User: The target is a nuclease from Herelleviridae sp., possibly just one domain of it: MGRPEHYVEGYLVDECRRRGWWTAKFTSPGMRGVPDQIIVTPKRTCFVETKSDVGSVRRQQIRVITMMRRAGAHVYVAHTRADVDAIIEELSTYNQI

The starting antibody Fv, numbered sequentially along each chain: VH: QVQLQQPGAEVVKPGASVRLSCKASGYDFAGGWMNWVKQRPGQGLEWIGNIFPFSGFTNHNEKFKSKATLTADTSSSTAYMQLSSLTSDDSAVYYCARQSGSNEDIAYWGQGTTLTVSS VL: DVQMTQSPASLSVSVGETVTITCRASENIDFVFAWYQQKQGKSPQLLVYAFNNLAAGVPSRFSGSGSGTQYSLKINSLQSEDFGSYYCQHLALSRWTFGSGTKLEIK

The two are predicted to dock like this:
Amino acid sequence: MGRPEHYVEGYLVDECRRRGWWTAKFTSPGMRGVPDQIIVTPKRTCFVETKSDVGSVRRQQIRVITMMRRAGAHVYVAHTRADVDAIIEELSTYNQI
Amino acid sequence: QVQLQQPGAEVVKPGASVRLSCKASGYDFAGGWMNWVKQRPGQGLEWIGNIFPFSGFTNHNEKFKSKATLTADTSSSTAYMQLSSLTSDDSAVYYCARQSGSNEDIAYWGQGTTLTVSS
Amino acid sequence: DVQMTQSPASLSVSVGETVTITCRASENIDFVFAWYQQKQGKSPQLLVYAFNNLAAGVPSRFSGSGSGTQYSLKINSLQSEDFGSYYCQHLALSRWTFGSGTKLEIK
Repeated sequence: MGRPEHYVEGYLVDECRRRGWWTAKFTSPGMRGVPDQIIVTPKRTCFVETKSDVGSVRRQQIRVITMMRRAGAHVYVAHTRADVDAIIEELSTYNQI
Repeated sequence: QVQLQQPGAEVVKPGASVRLSCKASGYDFAGGWMNWVKQRPGQGLEWIGNIFPFSGFTNHNEKFKSKATLTADTSSSTAYMQLSSLTSDDSAVYYCARQSGSNEDIAYWGQGTTLTVSS
Repeated sequence: DVQMTQSPASLSVSVGETVTITCRASENIDFVFAWYQQKQGKSPQLLVYAFNNLAAGVPSRFSGSGSGTQYSLKINSLQSEDFGSYYCQHLALSRWTFGSGTKLEIK
């Protein structure tokens, strides 16, 4: 049995909601390449790009993420559930102060 | 300016343990992942693992899980790696490297500690 | 776990030539990818981050490209200071993977 296409994304959402954090799929009809998810915690709002498709959208996505980071956004990239665990460690730290 | 200070050299005997240090400055040490990398003479780079200093949470390369123990002291902004049961295969340069996770996927490297395991 | 296949292992070239070093990932890693130059006795120095962005102070003769599983570092008009070793890297928060390295020797 193969893994669901949203294996990492679903895990991220579940782990955030267990902690009482708000999450939603993030989209921009007028701009391709935005990160997949927005996460709101008491001390930090961030965006997470989970595993993405191969192709030209990757170049636009990198540009969008780079511009968002330069503007002050917190943008994470997660390929695995272990990456999600690492992101949760960072977010939990900021919310414990 | 991010700076990672490592001792230049350590000499130890086979069978002993050693604790290598990496003193950080110029960023929020407690909230930044610290990575450790091994490089034997004339060889490539091998990732050992990392630690999140605030919580002590770690990830390890399987190859090094029983060899290396990662710790951190947030009050001194210092990361540590203890290497156990030393053999000549452990003779290498060991780097610490800080990763900025949420804003940039960039690593900042220390100068490395040359570990020599010699009788 | 991601595995990185880097080629060539070594290369001897003259000043002024153009070289290309490649890395192939065992899985799609997208843009979470960097290139380093390492001089003997020194720590690795970042050349390219996010697969195609030059690090501060890196000459424009260096460029990175690629997508998915195939990545390249190109050095145009090679200079004598470019000799050394080059490494590719996938850098996820939970795990780093390095290519085996390329030793670049200047004739």

Advisor: Every structure and effect on binding discussed here comes from computation, not experiment.

User: Should light Ser94→Leu go into the affinity-maturation round?

Advisor: No; it is predicted to undermine binding severely. In the starting design, our reference, this CDR-L3 serine rests against target Ala82 and Asp83, hydrogen-bonding to Asp83 through both backbone and side chain. The mutant has no reliable placement on the target, perhaps because leucine is too bulky here.

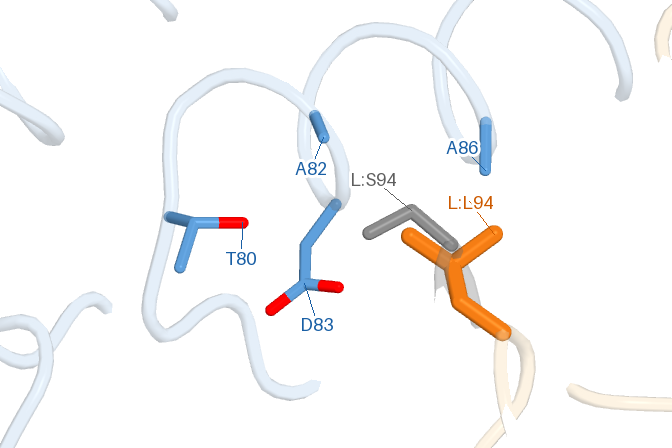
Light Ser94→Leu near target Ala82 and Asp83, with the old side chain gray, the new one orange and target residues blue. Each close-up shows one of several predicted models, with close polar atoms joined by dashes; some don't hold up in repeat predictions, and the text doesn't count them.

User: Does heavy Gly101→Glu + Asn103→Glu undermine what the reference does well?

Advisor: Yes, binding is predicted to weaken. In CDR-H3, heavy Glu101 forms a salt bridge with target Arg44 where glycine made little contact, but sits near the like-charged target Glu90. Heavy position 103 loses its hydrogen bond to target His74, and heavy Ser102 loses its packing and its backbone bond to target Val75. Repulsion and a disturbed loop may outweigh the salt bridge.

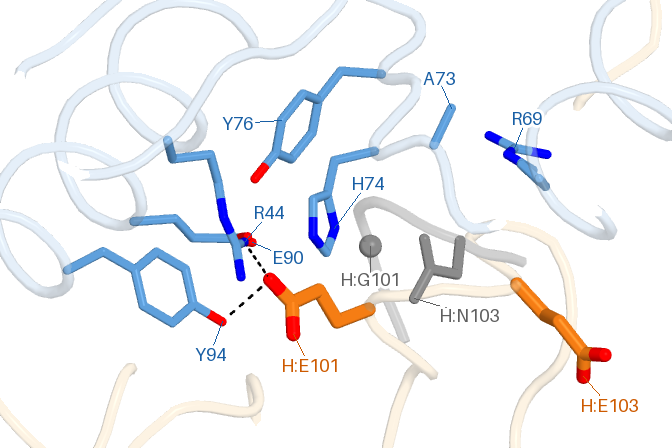
Heavy Gly101→Glu + Asn103→Glu with target Arg44, His74 and Glu90.

User: I'm considering ordering heavy Gly101→Gln + light Ser94→Asp. Does it bind better or worse?

Advisor: Far worse, by prediction, with no dependable bound structure. Glutamine adds bulk where heavy Gly101 skims the target, and aspartate would replace light Ser94's hydroxyl with a negative charge beside target Asp83. Either could be responsible.

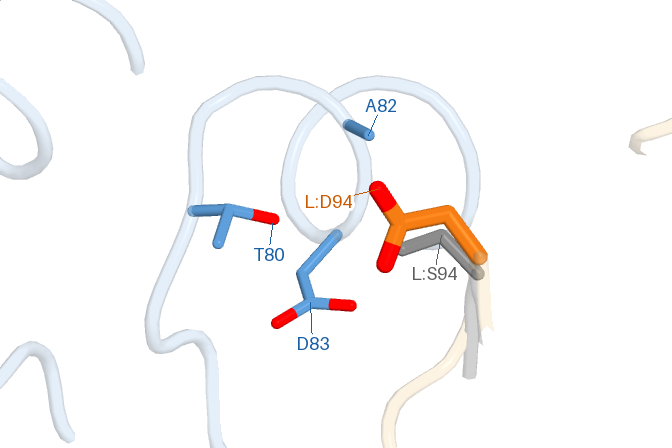
Light Ser94→Asp, overlaid on the reference pose, near target Ala82 and Asp83.

User: Is light Val32→Leu + Arg95→Pro expected to increase affinity?

Advisor: No; a large decrease is expected, and the complex cannot be modelled with confidence. Light Val32, in CDR-L1, sits against target Val77 and His79. Light Arg95 has no lasting contact, but proline could distort CDR-L3. This mutant cannot separate the two effects.

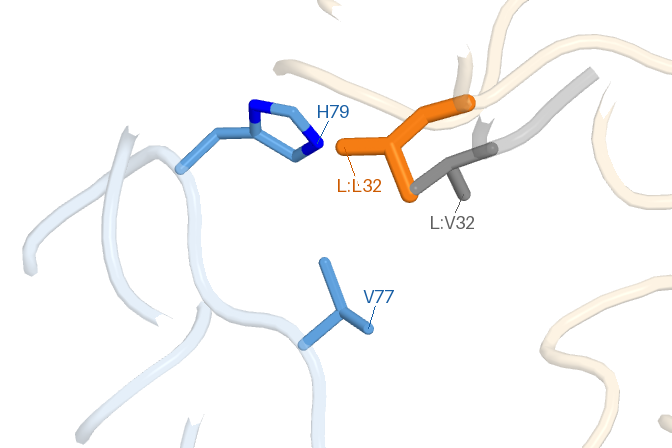
Light Val32→Leu, overlaid on the reference pose, with target Val77 and His79.

User: Does heavy Phe52→Tyr + light Phe31→Tyr belong in the maturation round?

Advisor: No; it seems to weaken predicted binding. Light Tyr31 keeps the hydrophobic contacts with target Ile62, Ile65 and Val77 and adds a hydrogen bond to target Arg69. However, heavy Tyr52 in CDR-H2 retains target Glu90 and Thr93 but loses Glu89, and heavy Ser102's backbone bond to target Val75 disappears.

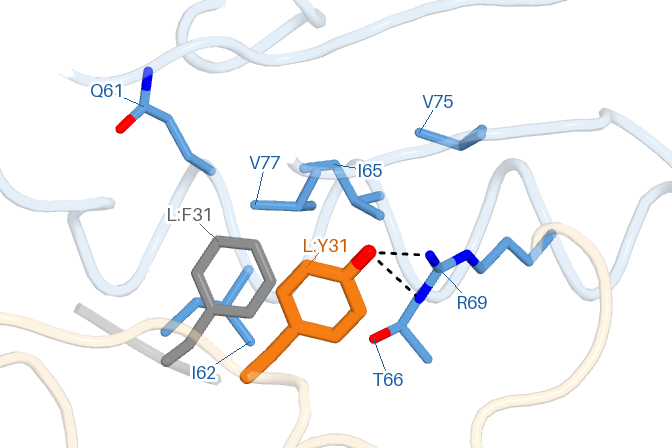
Light Phe31→Tyr among target Ile62, Ile65, Arg69 and Val77.

User: Does light Leu93→Ile undermine the reference's strengths?

Advisor: No, it builds on them, improving predicted binding. Isoleucine keeps leucine's contacts with target Tyr76 and Ala86 and also reaches target Asp83 and Ile87. Branching nearer the backbone probably suits this largely hydrophobic patch. This mutant becomes the reference.

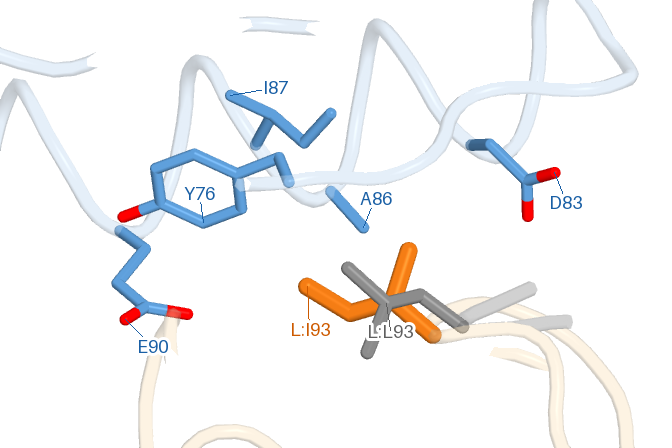
Light Leu93→Ile with target Tyr76, Asp83, Ala86 and Ile87.

User: If I order light Glu27→Trp + Ala92→His, should I expect better or worse binding?

Advisor: Worse; predicted binding drops. Light Trp27 lies against target Asp53, Val54 and His79, where glutamate had no stable contact. Light His92 hydrogen-bonds to target Asp83, which alanine only brushed. These added contacts do not explain the decline.

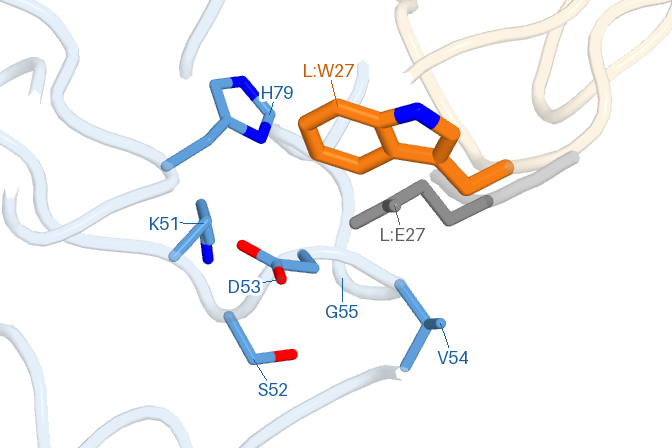
Light Glu27→Trp near target Asp53, Val54 and His79.

User: Is light Ser94→Ala expected to raise affinity?

Advisor: No; essentially no change is expected, so serine stays. Alanine loses the side-chain hydrogen bond to target Asp83 but keeps the backbone bond and the contact with target Ala82. Neighbouring light Ile93 trades some packing for its own backbone bond to that aspartate. Given the leucine result, small size seems more important than the hydroxyl.

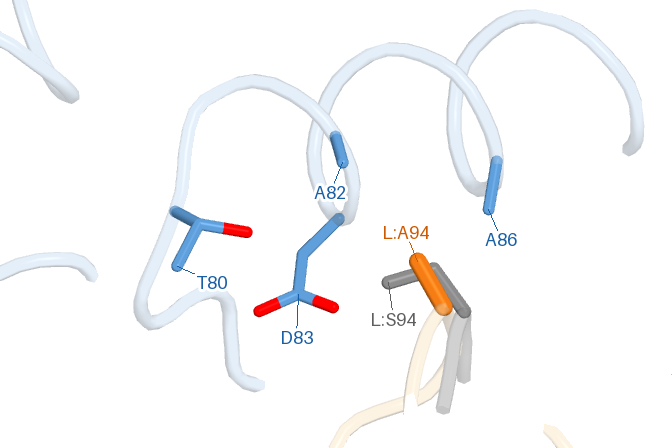
Light Ser94→Ala beside target Ala82 and Asp83.

User: Should heavy Phe57→Glu + Ser102→Gln go into the round?

Advisor: No; predicted binding falls sharply, leaving no credible pose. Heavy Phe57 lies against target Glu89, so glutamate would bring like charges together. Heavy Ser102 nestles against target His74 and Tyr76, where glutamine may not fit. Either could drive the loss.

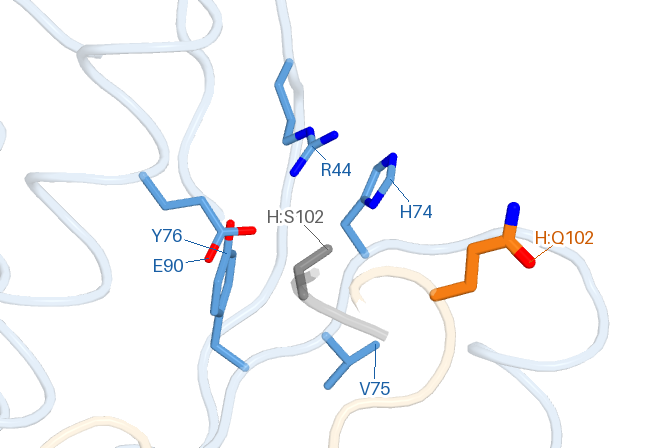
Heavy Ser102→Gln, overlaid on the reference pose, near target His74, Val75 and Tyr76.

User: Does light Asp30→Ser + Phe31→Tyr compromise the reference?

Advisor: No, it keeps pace in the predictions, and the reference stands. Light Ser30 gives up aspartate's hydrogen bond to target His79, while light Tyr31 keeps the hydrophobic patch and again bonds to target Arg69. Tyrosine looks tolerable here, which casts suspicion on heavy Phe52→Tyr in the earlier pair.

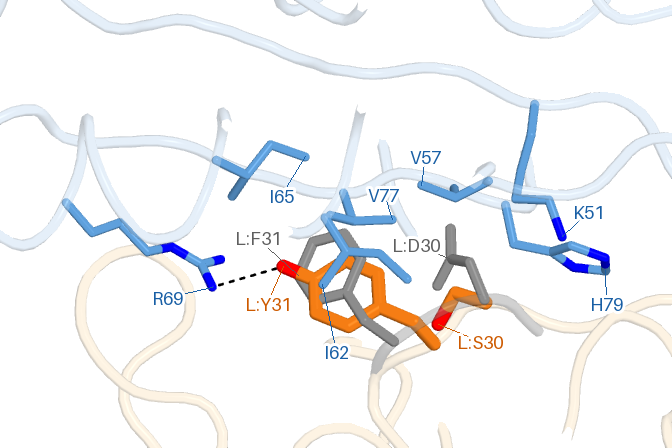
Light Asp30→Ser + Phe31→Tyr with target Ile62, Ile65, Arg69 and His79.

User: I'm weighing an order of heavy Ser102→Ile + light Ala92→Arg. Better or worse?

Advisor: Worse; modelled binding drops. Heavy Ile102 contacts target Tyr76 and Glu90 but loses serine's packing and hydrogen bond at target His74. Light Arg92 leans on target His79 and Asp83 without forming a salt bridge. Both small positions may resist enlargement, though neither is tested alone.

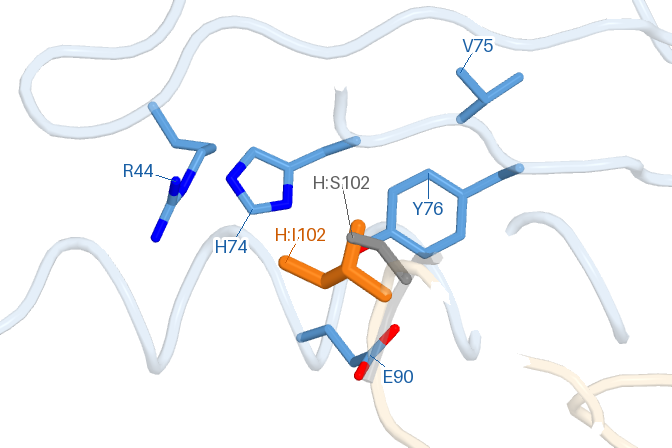
Heavy Ser102→Ile near target His74, Tyr76 and Glu90.

User: Is an affinity gain expected from heavy Ser55→Gly + light Ser94→Ala?

Advisor: No; a decrease is expected. Glycine removes heavy Ser55's hydrogen bond to target Glu89, and nearby heavy Phe54 slips off target Ile97. Light Ala94 behaves much as it does alone, where it is neutral, so the glycine is the likelier cause.

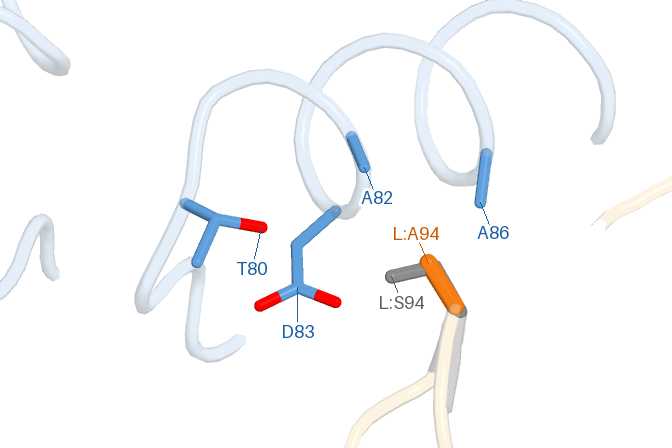
Light Ser94→Ala with target Thr80, Ala82 and Asp83.

User: Is heavy Ser55→Thr one for the maturation round?

Advisor: No; it is predicted to undermine binding. Threonine preserves the hydrogen bond to target Glu89 and adds packing there, so the contacts offer no clear reason. With glycine also apparently unfavourable, this CDR-H2 position may need a hydroxyl without extra bulk.

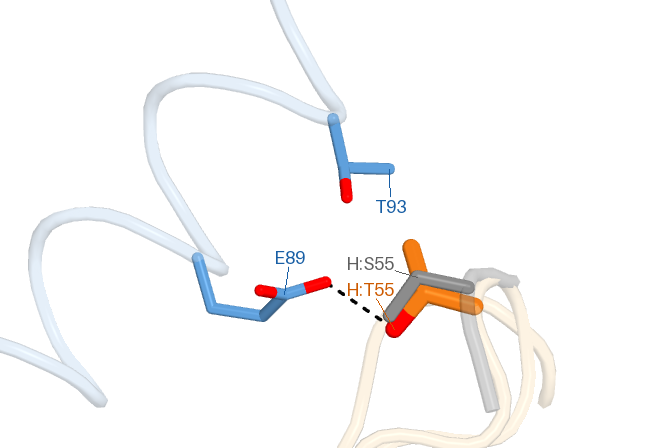
Heavy Ser55→Thr beside target Glu89 and Thr93.

User: Does heavy Asn103→Ser + light Asp30→Gly undercut the reference?

Advisor: No, it builds on it, with better predicted binding, and becomes the reference. Heavy position 103 is now peripheral with either residue. Light Gly30 drops the hydrogen bond to target His79, while light Phe31 gains contact with target Arg58 and light Ser94 bonds to target Asp83's backbone. Some packing is lost elsewhere. Glycine may let CDR-L1 settle differently, but neither mutation can be credited alone.

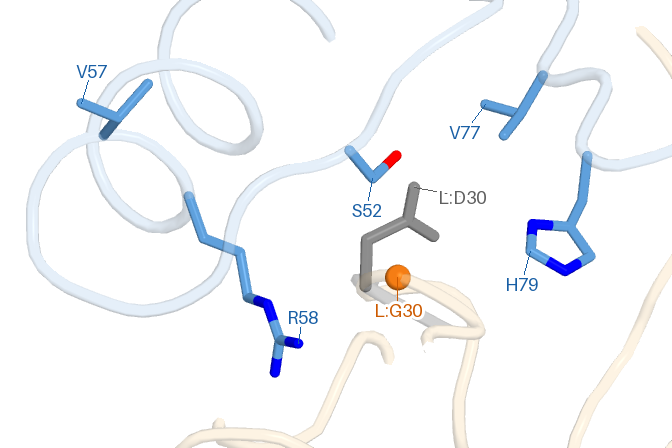
Light Asp30→Gly near target Ser52, Arg58 and His79.

User: Would heavy Glu104→Gln + light Val32→Leu bind better or worse if I order it?

Advisor: Neither; predicted binding is about the same, so the reference stays. Heavy Gln104 touches target Val77 and hydrogen-bonds to its backbone, whereas glutamate only grazed target Arg69. Light Leu32 covers target Val77 as valine does. Heavy Ser102 loses bonds to target His74 and Val75, possibly offsetting the gain. With leucine tolerated here, light Arg95→Pro is the likelier cause of that earlier pair's large drop.

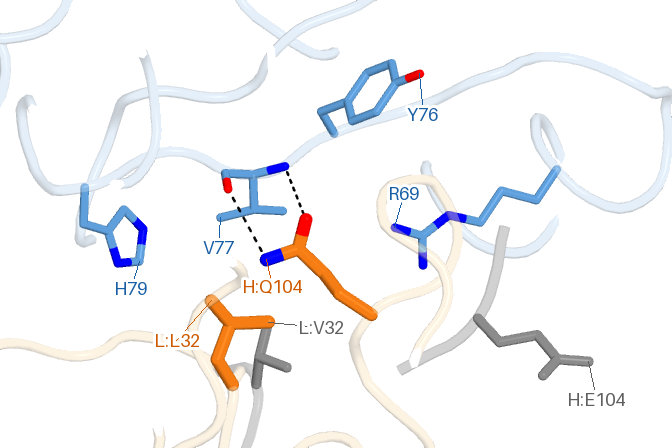
Heavy Glu104→Gln + light Val32→Leu, with the reference overlaid on the new pose, near target Arg69, Val77 and His79.

User: Is heavy Phe54→Gly + Ser103→Asp expected to increase affinity?

Advisor: Yes, an increase is expected, making this the reference. Heavy Gly54 gives up the ring's packing on target Thr93 and Ile97, and heavy Asp103 only skirts target Arg69 and His74. The contacts do not account for the gain. A relaxed CDR-H2 turn or longer-range attraction to target Arg69 is possible.

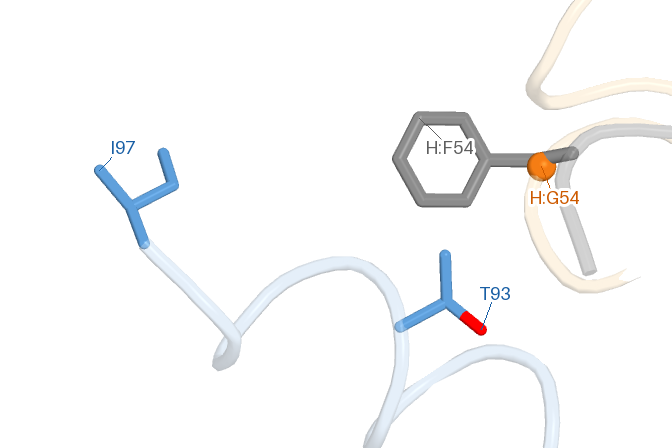
Heavy Phe54→Gly with target Thr93 and Ile97.

User: Which design is best overall, and what does this target want?

Advisor: That last mutant, predicted to bind far better than the start. It carries heavy Phe54→Gly + Asn103→Asp and light Asp30→Gly + Leu93→Ile: VH: QVQLQQPGAEVVKPGASVRLSCKASGYDFAGGWMNWVKQRPGQGLEWIGNIFPGSGFTNHNEKFKSKATLTADTSSSTAYMQLSSLTSDDSAVYYCARQSGSDEDIAYWGQGTTLTVSS VL: DVQMTQSPASLSVSVGETVTITCRASENIGFVFAWYQQKQGKSPQLLVYAFNNLAAGVPSRFSGSGSGTQYSLKINSLQSEDFGSYYCQHLAISRWTFGSGTKLEIK

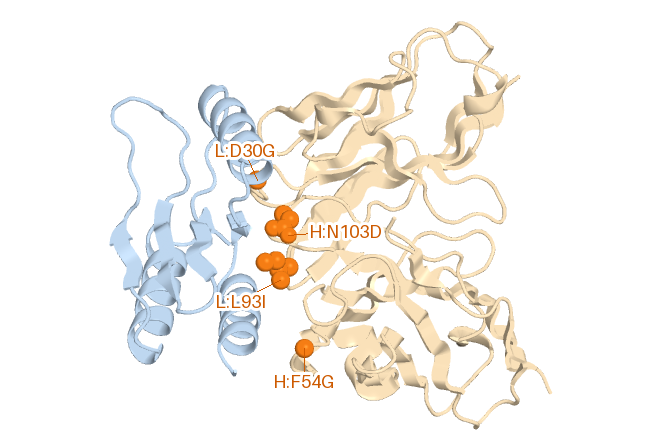
The final complex, with the target pale blue, the binder pale orange and side chains that differ from the start as orange spheres.

The predictions favor hydrophobic light-chain contacts: an aromatic at 31 against target Ile62, Ile65 and Val77, Phe51 on target Ile62, valine or leucine at 32, and isoleucine at 93 against target Tyr76 and Ala86. Light 94 should stay small, with its backbone bonded to target Asp83.

On the heavy chain, they favor keeping Trp33, Phe52, Ser55 and Phe57 along the target helix bearing Glu89, Glu90 and Thr93. Heavy Ser102 pairs with target Val75's backbone, and heavy Asp105 forms a salt bridge with target Arg69. Glycines at light 30 and heavy 54 and aspartate at heavy 103 are favored, though only as members of paired mutations.

The predictions argue against leucine at light 94 and threonine at heavy 55. Less certainly, they disfavor proline at light 95, larger residues at heavy 101, heavy 102 and light 92, and acidic side chains facing target Asp83, Glu89 or Glu90. Extra contacts alone do not reliably improve predicted binding.